Researcher: The target is the mycothiol-dependent maleylpyruvate isomerase metal-binding domain-containing protein from Actinomycetes.

Target sequence: MTDVLTTVLDDLTAEGDVLDALVADLDEAGWRTPTPAPGWDVATQISHLAWTDEVAVKAATDKEAWDEAVVLAIADPTGFVDTEAIAGAEAAPADLLARWRSGRTALRETLAAFDGGKMPWFGPPMSPTSMATARLMETWAHSLDVHDALGVTPEPSDRIRHVAHLAVRTRDFSFVTQDLVPPSAEFRIDLVSPSGNVWSFGPEDAEQTVTGSALDLCLLATQRVNRADTDLVATGPDADRWLDIAQCFAGPPGEGRSKA

Starting minibinder: NKEYYISLALFLVRYLKKNYPDEPEVSWIFHIFEFYYSIATSATEEDPGELDISIDDPEKIEWVKKVIKILQKLLKKLQ

Folding the sequences together gives this model.
Amino acid sequence: MTDVLTTVLDDLTAEGDVLDALVADLDEAGWRTPTPAPGWDVATQISHLAWTDEVAVKAATDKEAWDEAVVLAIADPTGFVDTEAIAGAEAAPADLLARWRSGRTALRETLAAFDGGKMPWFGPPMSPTSMATARLMETWAHSLDVHDALGVTPEPSDRIRHVAHLAVRTRDFSFVTQDLVPPSAEFRIDLVSPSGNVWSFGPEDAEQTVTGSALDLCLLATQRVNRADTDLVATGPDADRWLDIAQCFAGPPGEGRSKA
Amino acid sequence: NKEYYISLALFLVRYLKKNYPDEPEVSWIFHIFEFYYSIATSATEEDPGELDISIDDPEKIEWVKKVIKILQKLLKKLQ
């Protein structure tokens, strides 16, 4: 039987491999194609993913390097992500791709071998499983931006189970980001996976519910789709509100995606 | 006592957000900390969520103390 951490790491590797295949043979113009993230082209997207993997490795293995990263982040909390992503994107595409591949390998090995319980992060300490899940969500969401930039329709995969689970886990955070009080009771959430399986979260007898495709919940919670373009149905006022505010990524709430 | 530093960091992050909500630095720190706090304290079958956020390791305690000092400096800057 494969444990949870290994399952998430395998799916993180597979998700990264999809994005790698998408960008590996791009020419310079391809790497400079703008993405839906303002100011970010394909190279910036890959640079950001590489940088974040490297910081996670530092957090787990190199106290001094991690302490330096924290100081820099707090000194420029609104800008450090963009600054690092843009700077790294100036490297030649082959060098950037090699950097990202190396960081992905190092992160997987680091998380798989981590025996300290939890590693430091930009909040409370994080388990290796939660770190891998967050990295998978980030890889998937940024991969969507690159697919969009290149005019390629992404192929849905049941690997998004981890993203759907993260969206559910961060329900209360979504309310907090809007200065709202989270509901005290869990929702019942029933999702149809890309392969047609049913994924269920929460108690069967919950008063408030959400149903629809897992893909649409994941797209909504990463702000890659407008709610009006989803198949999601909420029952209850808090569940209905949640679909307008769902967010499963760190940072202030975004503006969301315009209707198609 | 080991949970003291996490509770203090959370208090300072939330205090800053309540009192200086329009400051971009405060907003970013609040929403980053709160996101990872929500993950660290949630329970799941894949990650048993109630996650022991206690800090027994002296190195982890020192890290949290550094974060608290930085937050205190930000608070003084904004006052």

Modeller: All the structures and binding effects here are computed predictions, not measurements.

Researcher: What does the binder mutation p.Ile39Glu do to affinity for the target?

Modeller: It lowers predicted affinity, so the starting sequence remains the working design. Ile39, in helix 2, rests against target Met126 and Leu166 and has a backbone hydrogen bond with target Arg169. The variant cannot be placed reliably, but a charged carboxylate is plausibly a poor match for those nonpolar neighbours.

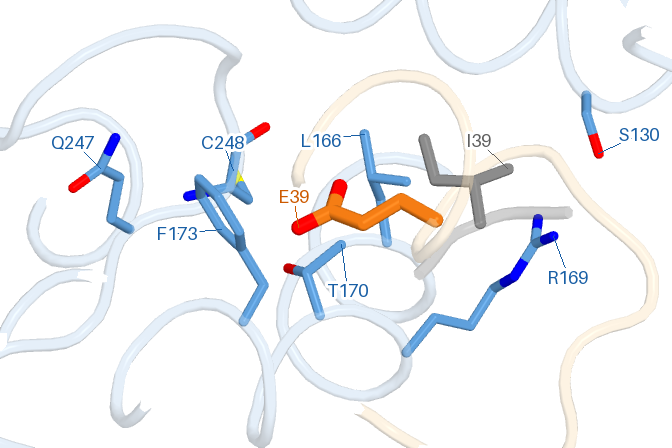
Binder p.Ile39Glu laid onto the earlier pose, with the old side chain gray, the new one orange, and target residues including Leu166, Arg169 and Thr170 blue. Only one of the repeated predictions is pictured each time, with dashes for its possible hydrogen bonds; the text follows the consensus of the predictions, so the two can differ.

Researcher: Imagine a design that differs only by p.Phe30Leu. How would its affinity compare?

Modeller: It is predicted to be lower, and we keep Phe30. This helix 2 residue lies against target Val176. The leucine design has no dependable pose, so I can only suggest that the smaller side chain covers that valine less well.

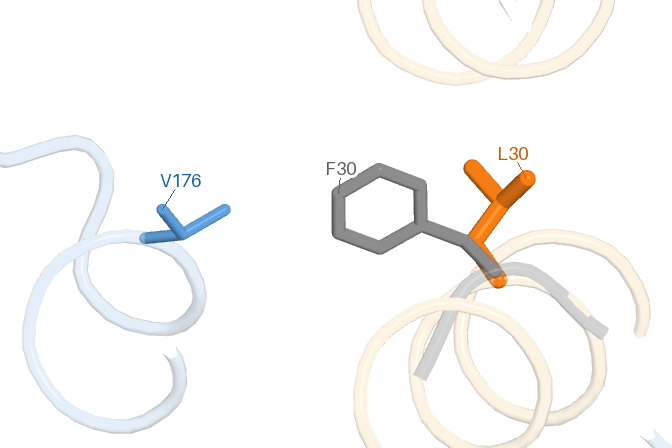
Binder p.Phe30Leu with target Val176.

Researcher: What is the impact of p.Phe33Tyr together with p.Tyr36Ile?

Modeller: Modelled binding strength decreases, so neither is kept. In helix 2, Phe33 meets target Gly123 and Pro124, while Tyr36 hydrogen bonds to target Trp121 and also touches Phe122, Met126 and Ala250. Isoleucine has neither tyrosine's ring nor its hydroxyl, which may matter, but the new pose is uncertain and either mutation could be responsible.

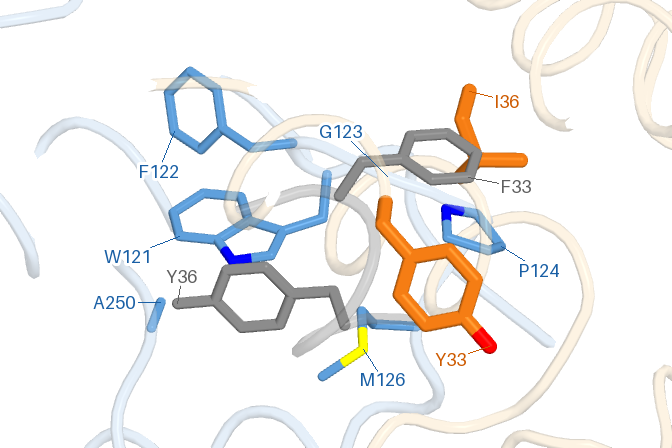
Binder p.Phe33Tyr and p.Tyr36Ile laid onto the earlier pose, with target Trp121, Phe122, Gly123 and Pro124.

Researcher: Does p.His31Tyr outperform the working design?

Modeller: Yes, by a large predicted margin, and it becomes the working design. His31, in helix 2, sits against target Thr177, Gly251, Pro252 and Pro253. Tyrosine gives up Pro253 and reaches target Phe173, so its larger ring may suit this aromatic neighbour better. The binder also shifts: its Trp28 trades target Thr78 and Gly251 for Ala73, its Phe35 gains target Leu166, and its Glu25 leaves target Pro77. Some of the benefit may come from that reseating.

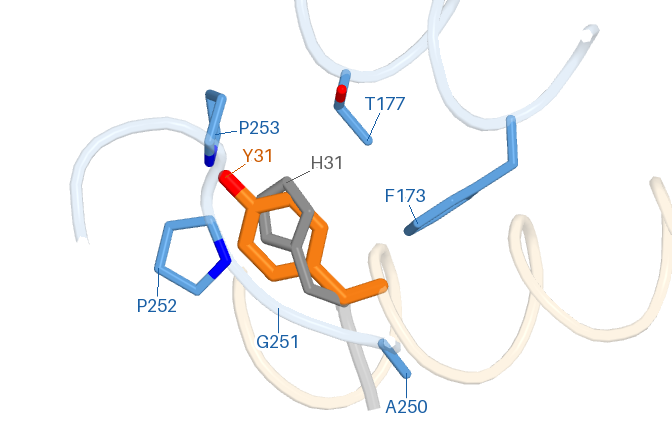
Binder p.His31Tyr with target Phe173, Thr177, Gly251, Pro252 and Pro253.

Researcher: Up, down or flat: how does p.Tyr5Leu affect binding?

Modeller: Flat, in the prediction, and the working design keeps Tyr5. Neither side chain makes a lasting contact with the target from this helix 1 position, which probably explains the indifference.

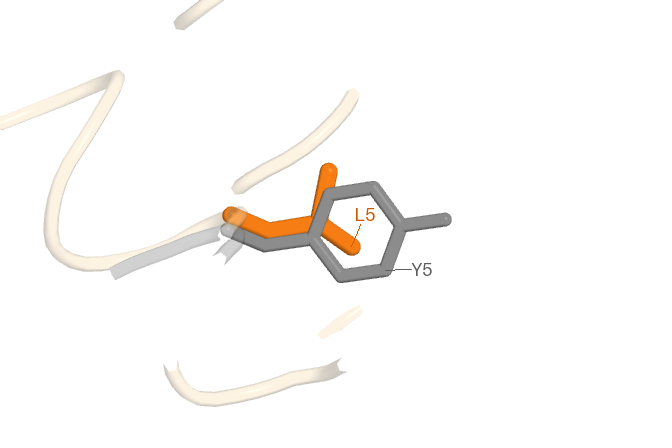
Binder p.Tyr5Leu, with no target residue near enough to draw.

Researcher: What is the expected outcome of p.Phe30Tyr with p.Glu50Leu?

Modeller: Probably diminished binding, so both are dropped. Tyr30 only grazes target Val176, where phenylalanine sits against it. In the binder's loop, Glu50 touches target Val4 and Thr129 and has a backbone hydrogen bond with Ser130; leucine lies against target His162 instead. Either the looser helix contact or the rearranged loop could be the cost.

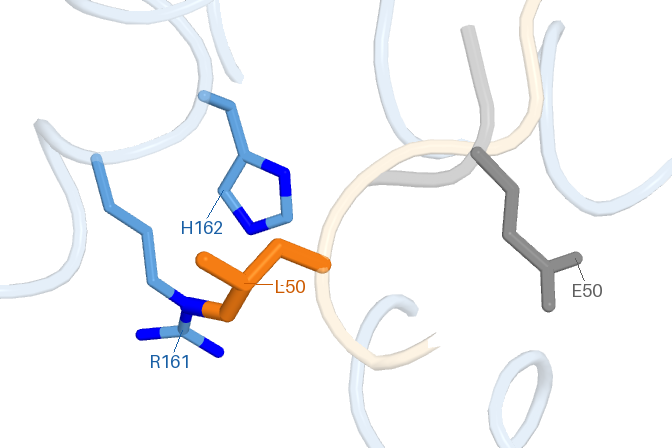
Binder p.Glu50Leu with target Arg161 and His162, the old binder laid onto the new pose.

Researcher: What do p.Gly49Met and p.Asp52Gln do to affinity?

Modeller: Together they lower computed affinity, and neither carries forward. Both are in the loop. Met49 touches target His162, replacing glycine's backbone hydrogen bond with target Thr133. Gln52 hydrogen bonds to target Arg169, whereas aspartate only brushes target Ser130. Meanwhile, binder Glu46 and Pro48 lose target His165 and Arg161, respectively. Perhaps the new contacts do not repay the disturbance to the loop.

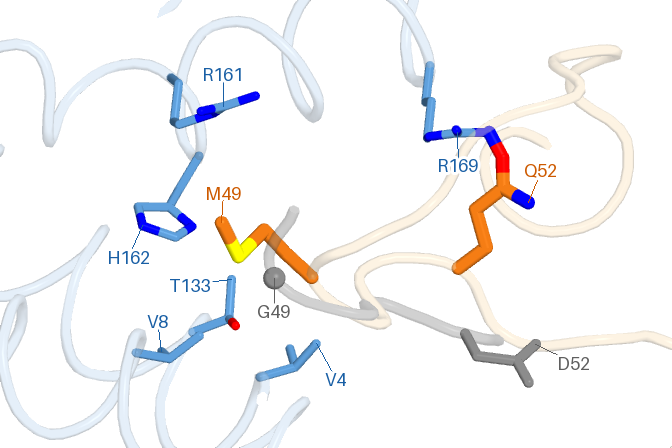
Binder p.Gly49Met and p.Asp52Gln with target Thr133, Arg161, His162 and Arg169.

Researcher: Suppose the only change is p.Pro24Leu. How does that compare?

Modeller: Predicted affinity is much lower, so Pro24 stays. This helix 2 proline skims target Pro77 and Thr78. Leucine settles against Thr78, but the pose moves, separating binder Tyr31 from target Phe173 and binder Phe35 from target Leu166. Proline's compact, rigid shape may help the helix sit where those aromatic residues fit best.

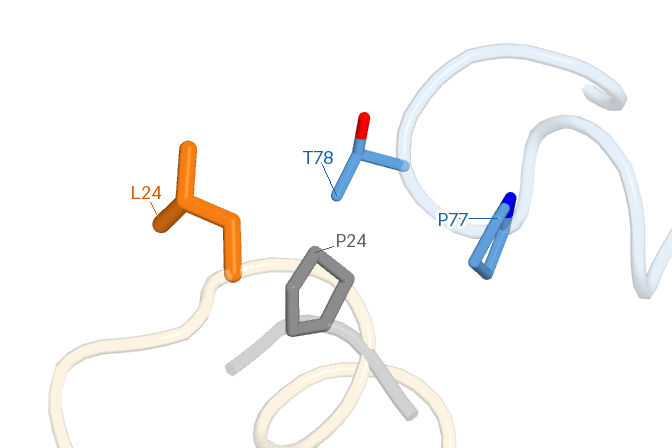
Binder p.Pro24Leu with target Pro77 and Thr78.

Researcher: What impact does p.Phe35Tyr have on binding strength?

Modeller: It falls sharply in the model, and we keep Phe35. From helix 2, that ring nestles among target Leu166, Thr170, Phe173, Cys248, Phe249 and Ala250. Tyrosine adds a hydrogen bond to the Cys248 backbone but loses Leu166. The pose shifts too, pulling binder Tyr31 off target Phe173 and binder Tyr36 off target Gly123 and Pro124. This largely nonpolar pocket seems to accept a hydroxyl only at the expense of neighbouring contacts.

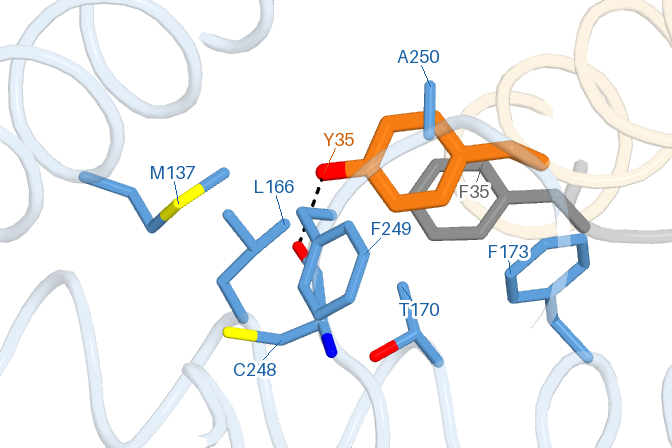
Binder p.Phe35Tyr with target Leu166, Thr170, Phe173, Cys248 and Phe249.

Researcher: Would p.Ser42Glu bind better than the working design?

Modeller: No, it is predicted to do far worse and is set aside. Ser42, in helix 2, tucks against target Arg169. Glutamate might look like a natural partner for arginine, yet it finds no stable target contact, and binder Thr44 loses Arg169 as well. A small side chain may be what fits here; opposite charges help only when geometry lets them meet.

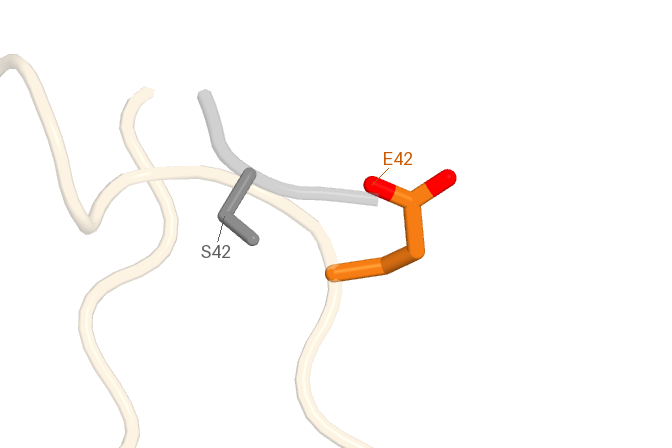
Binder p.Ser42Glu, the old binder laid onto the new pose, with no target residue near enough to draw.

Researcher: Up, down or flat for p.Tyr31Phe with p.Glu46Asp?

Modeller: Predicted binding goes down, so the working design stands. Phe31 retains tyrosine's partners and adds target Pro253. In the loop, Asp46 loses glutamate's backbone hydrogen bond with target His165, and elsewhere binder Phe35 leaves target Leu166. The missing hydroxyl and the shorter acid cannot be judged separately here.

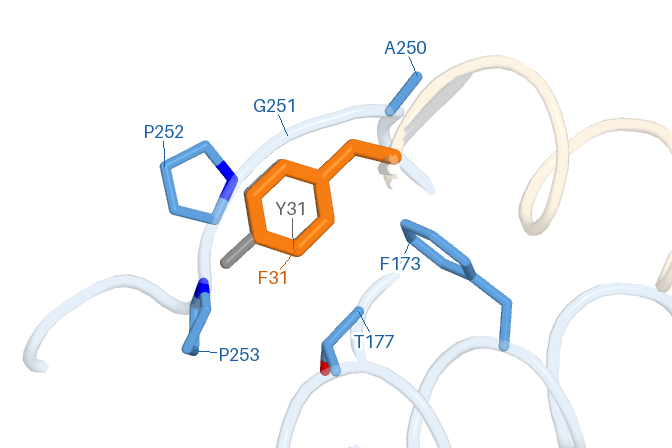
Binder p.Tyr31Phe with target Phe173, Thr177, Gly251, Pro252 and Pro253.

Researcher: What should we expect from p.Thr44Trp with p.Glu59Gln?

Modeller: Weaker binding is expected, and neither is retained. At loop position 44, tryptophan swaps threonine's contact with target Arg169 for Val168, Phe201 and Gly202. In helix 3, position 59 moves from target Lys118 to Pro125. Binder Asp47 also loses its salt bridge with target Arg169, so reduced engagement of these basic residues may outweigh the new packing.

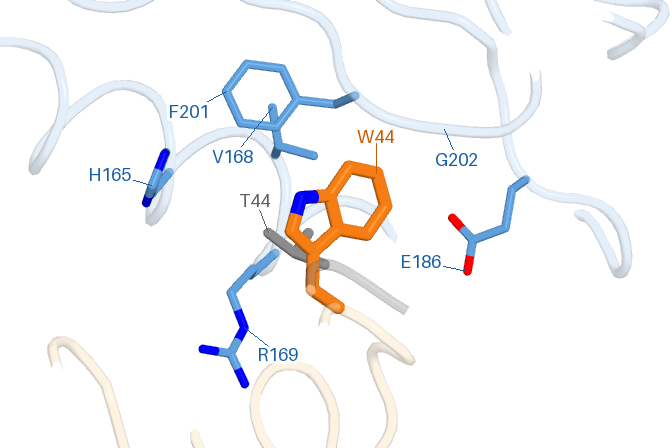
Binder p.Thr44Trp with target Val168, Arg169, Phe201 and Gly202.

Researcher: What does p.Glu34Val do to affinity?

Modeller: It greatly lowers predicted affinity, so Glu34 remains. Both side chains touch target Phe173 and Val176 from helix 2, so the direct contacts do not explain the drop. Nearby, binder Phe35 loses target Leu166, and binder Ser38 loses its hydrogen bond to the backbone of target Arg169. Valine branches close to the backbone and is less suited to helices, which might unsettle this stretch.

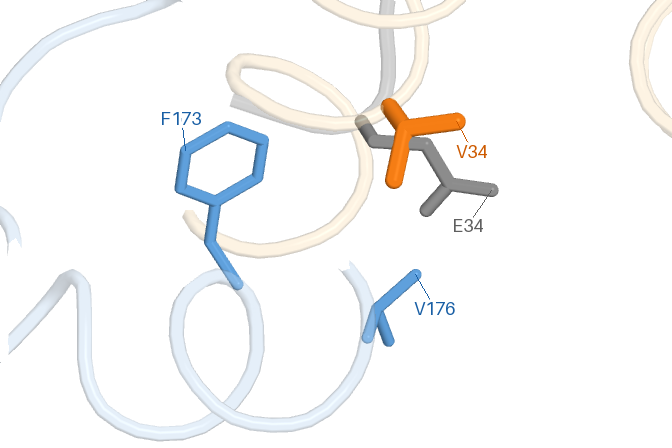
Binder p.Glu34Val with target Phe173 and Val176.

Researcher: Picture the working design with p.Glu25Leu and p.Lys60Phe. How would its affinity compare?

Modeller: It is predicted to be higher, and this becomes the working design. In helix 2, Glu25 has no persistent partner, whereas leucine reaches target Ile74 and Pro77. In helix 3, Phe60 keeps lysine's contact with target Pro124 while removing a positive charge near target Lys118. Binder Trp28 also gains target Phe80, although some loop contacts go. Added nonpolar packing and reduced repulsion are both plausible causes, and neither mutation can take sole credit.

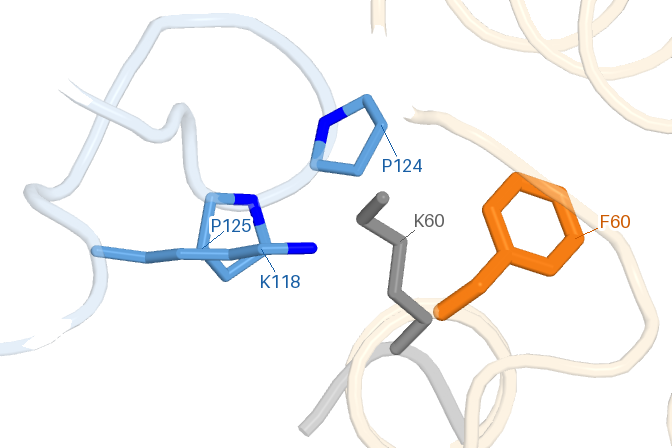
Binder p.Lys60Phe with target Lys118, Pro124 and Pro125.

Researcher: How do p.Gly49Tyr and p.Asp57Trp affect binding strength?

Modeller: Computed binding strength decreases, and both loop mutations are left out. Gly49 has no regular target contact in this working design, and tyrosine reaches target Arg161. However, Trp57 forfeits aspartate's salt bridge with target Lys118 and finds no replacement. Binder Glu50 and Asp52 also lose hydrogen bonds to target His162 and Ser130, respectively. Those polar losses may account for the decline.

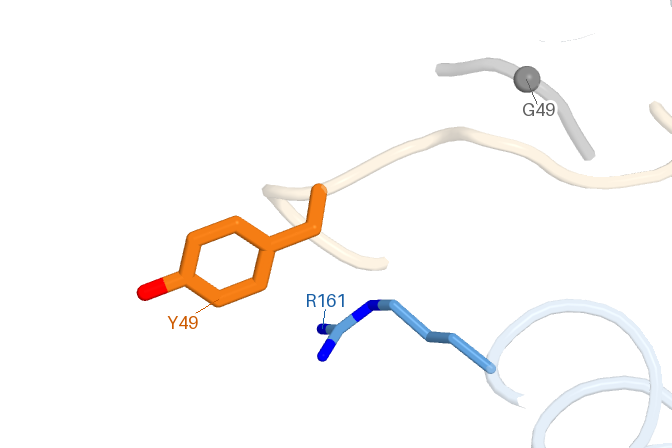
Binder p.Gly49Tyr with target Arg161, the old binder laid onto the new pose.

Researcher: Which design ranks highest overall?

Modeller: The one carrying p.Glu25Leu, p.His31Tyr and p.Lys60Phe. Its predicted binding is far better than the starting design's, and its interface is modelled with confidence.

Final sequence: NKEYYISLALFLVRYLKKNYPDEPLVSWIFYIFEFYYSIATSATEEDPGELDISIDDPEFIEWVKKVIKILQKLLKKLQ

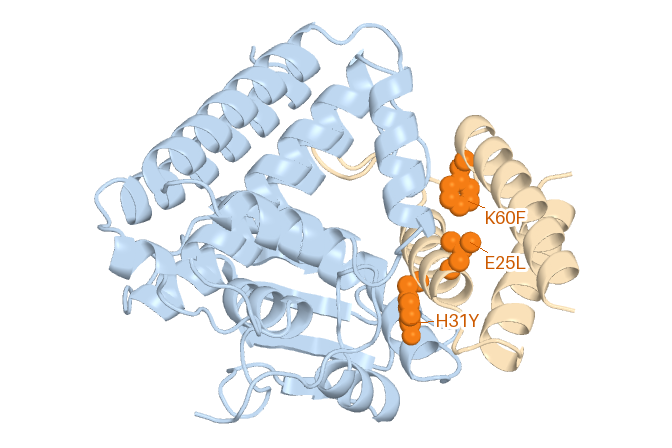
The whole final complex, with the target pale blue, the binder pale orange, and binder Leu25, Tyr31 and Phe60 as orange spheres.

Researcher: What does this target want from a binder?

Modeller: The predictions favor an aromatic face on binder helix 2: Phe35 in the pocket around target Leu166, Phe173 and Phe249, Tyr31 against target Phe173 and Pro252, and Phe30 on target Val176. Binder Trp28 and Tyr36 extend that face, though neither is varied alone. Around it, they favor rigid Pro24, helix-friendly Glu34, nonpolar Ile39 and small Ser42. As a pair, nonpolar Leu25 and Phe60 are preferred beside target Ile74 and Pro124, respectively.

They disfavor an acid at binder position 39 or 42, a hydroxyl on the ring at 35, valine at 34, and leucine at 24 or 30. Every design with a loop mutation between binder positions 44 and 57 also ranks lower, although each carries two mutations. The safer course appears to be preserving that loop's polar contacts and the seating of helix 2, and weighing any new contact against those it displaces.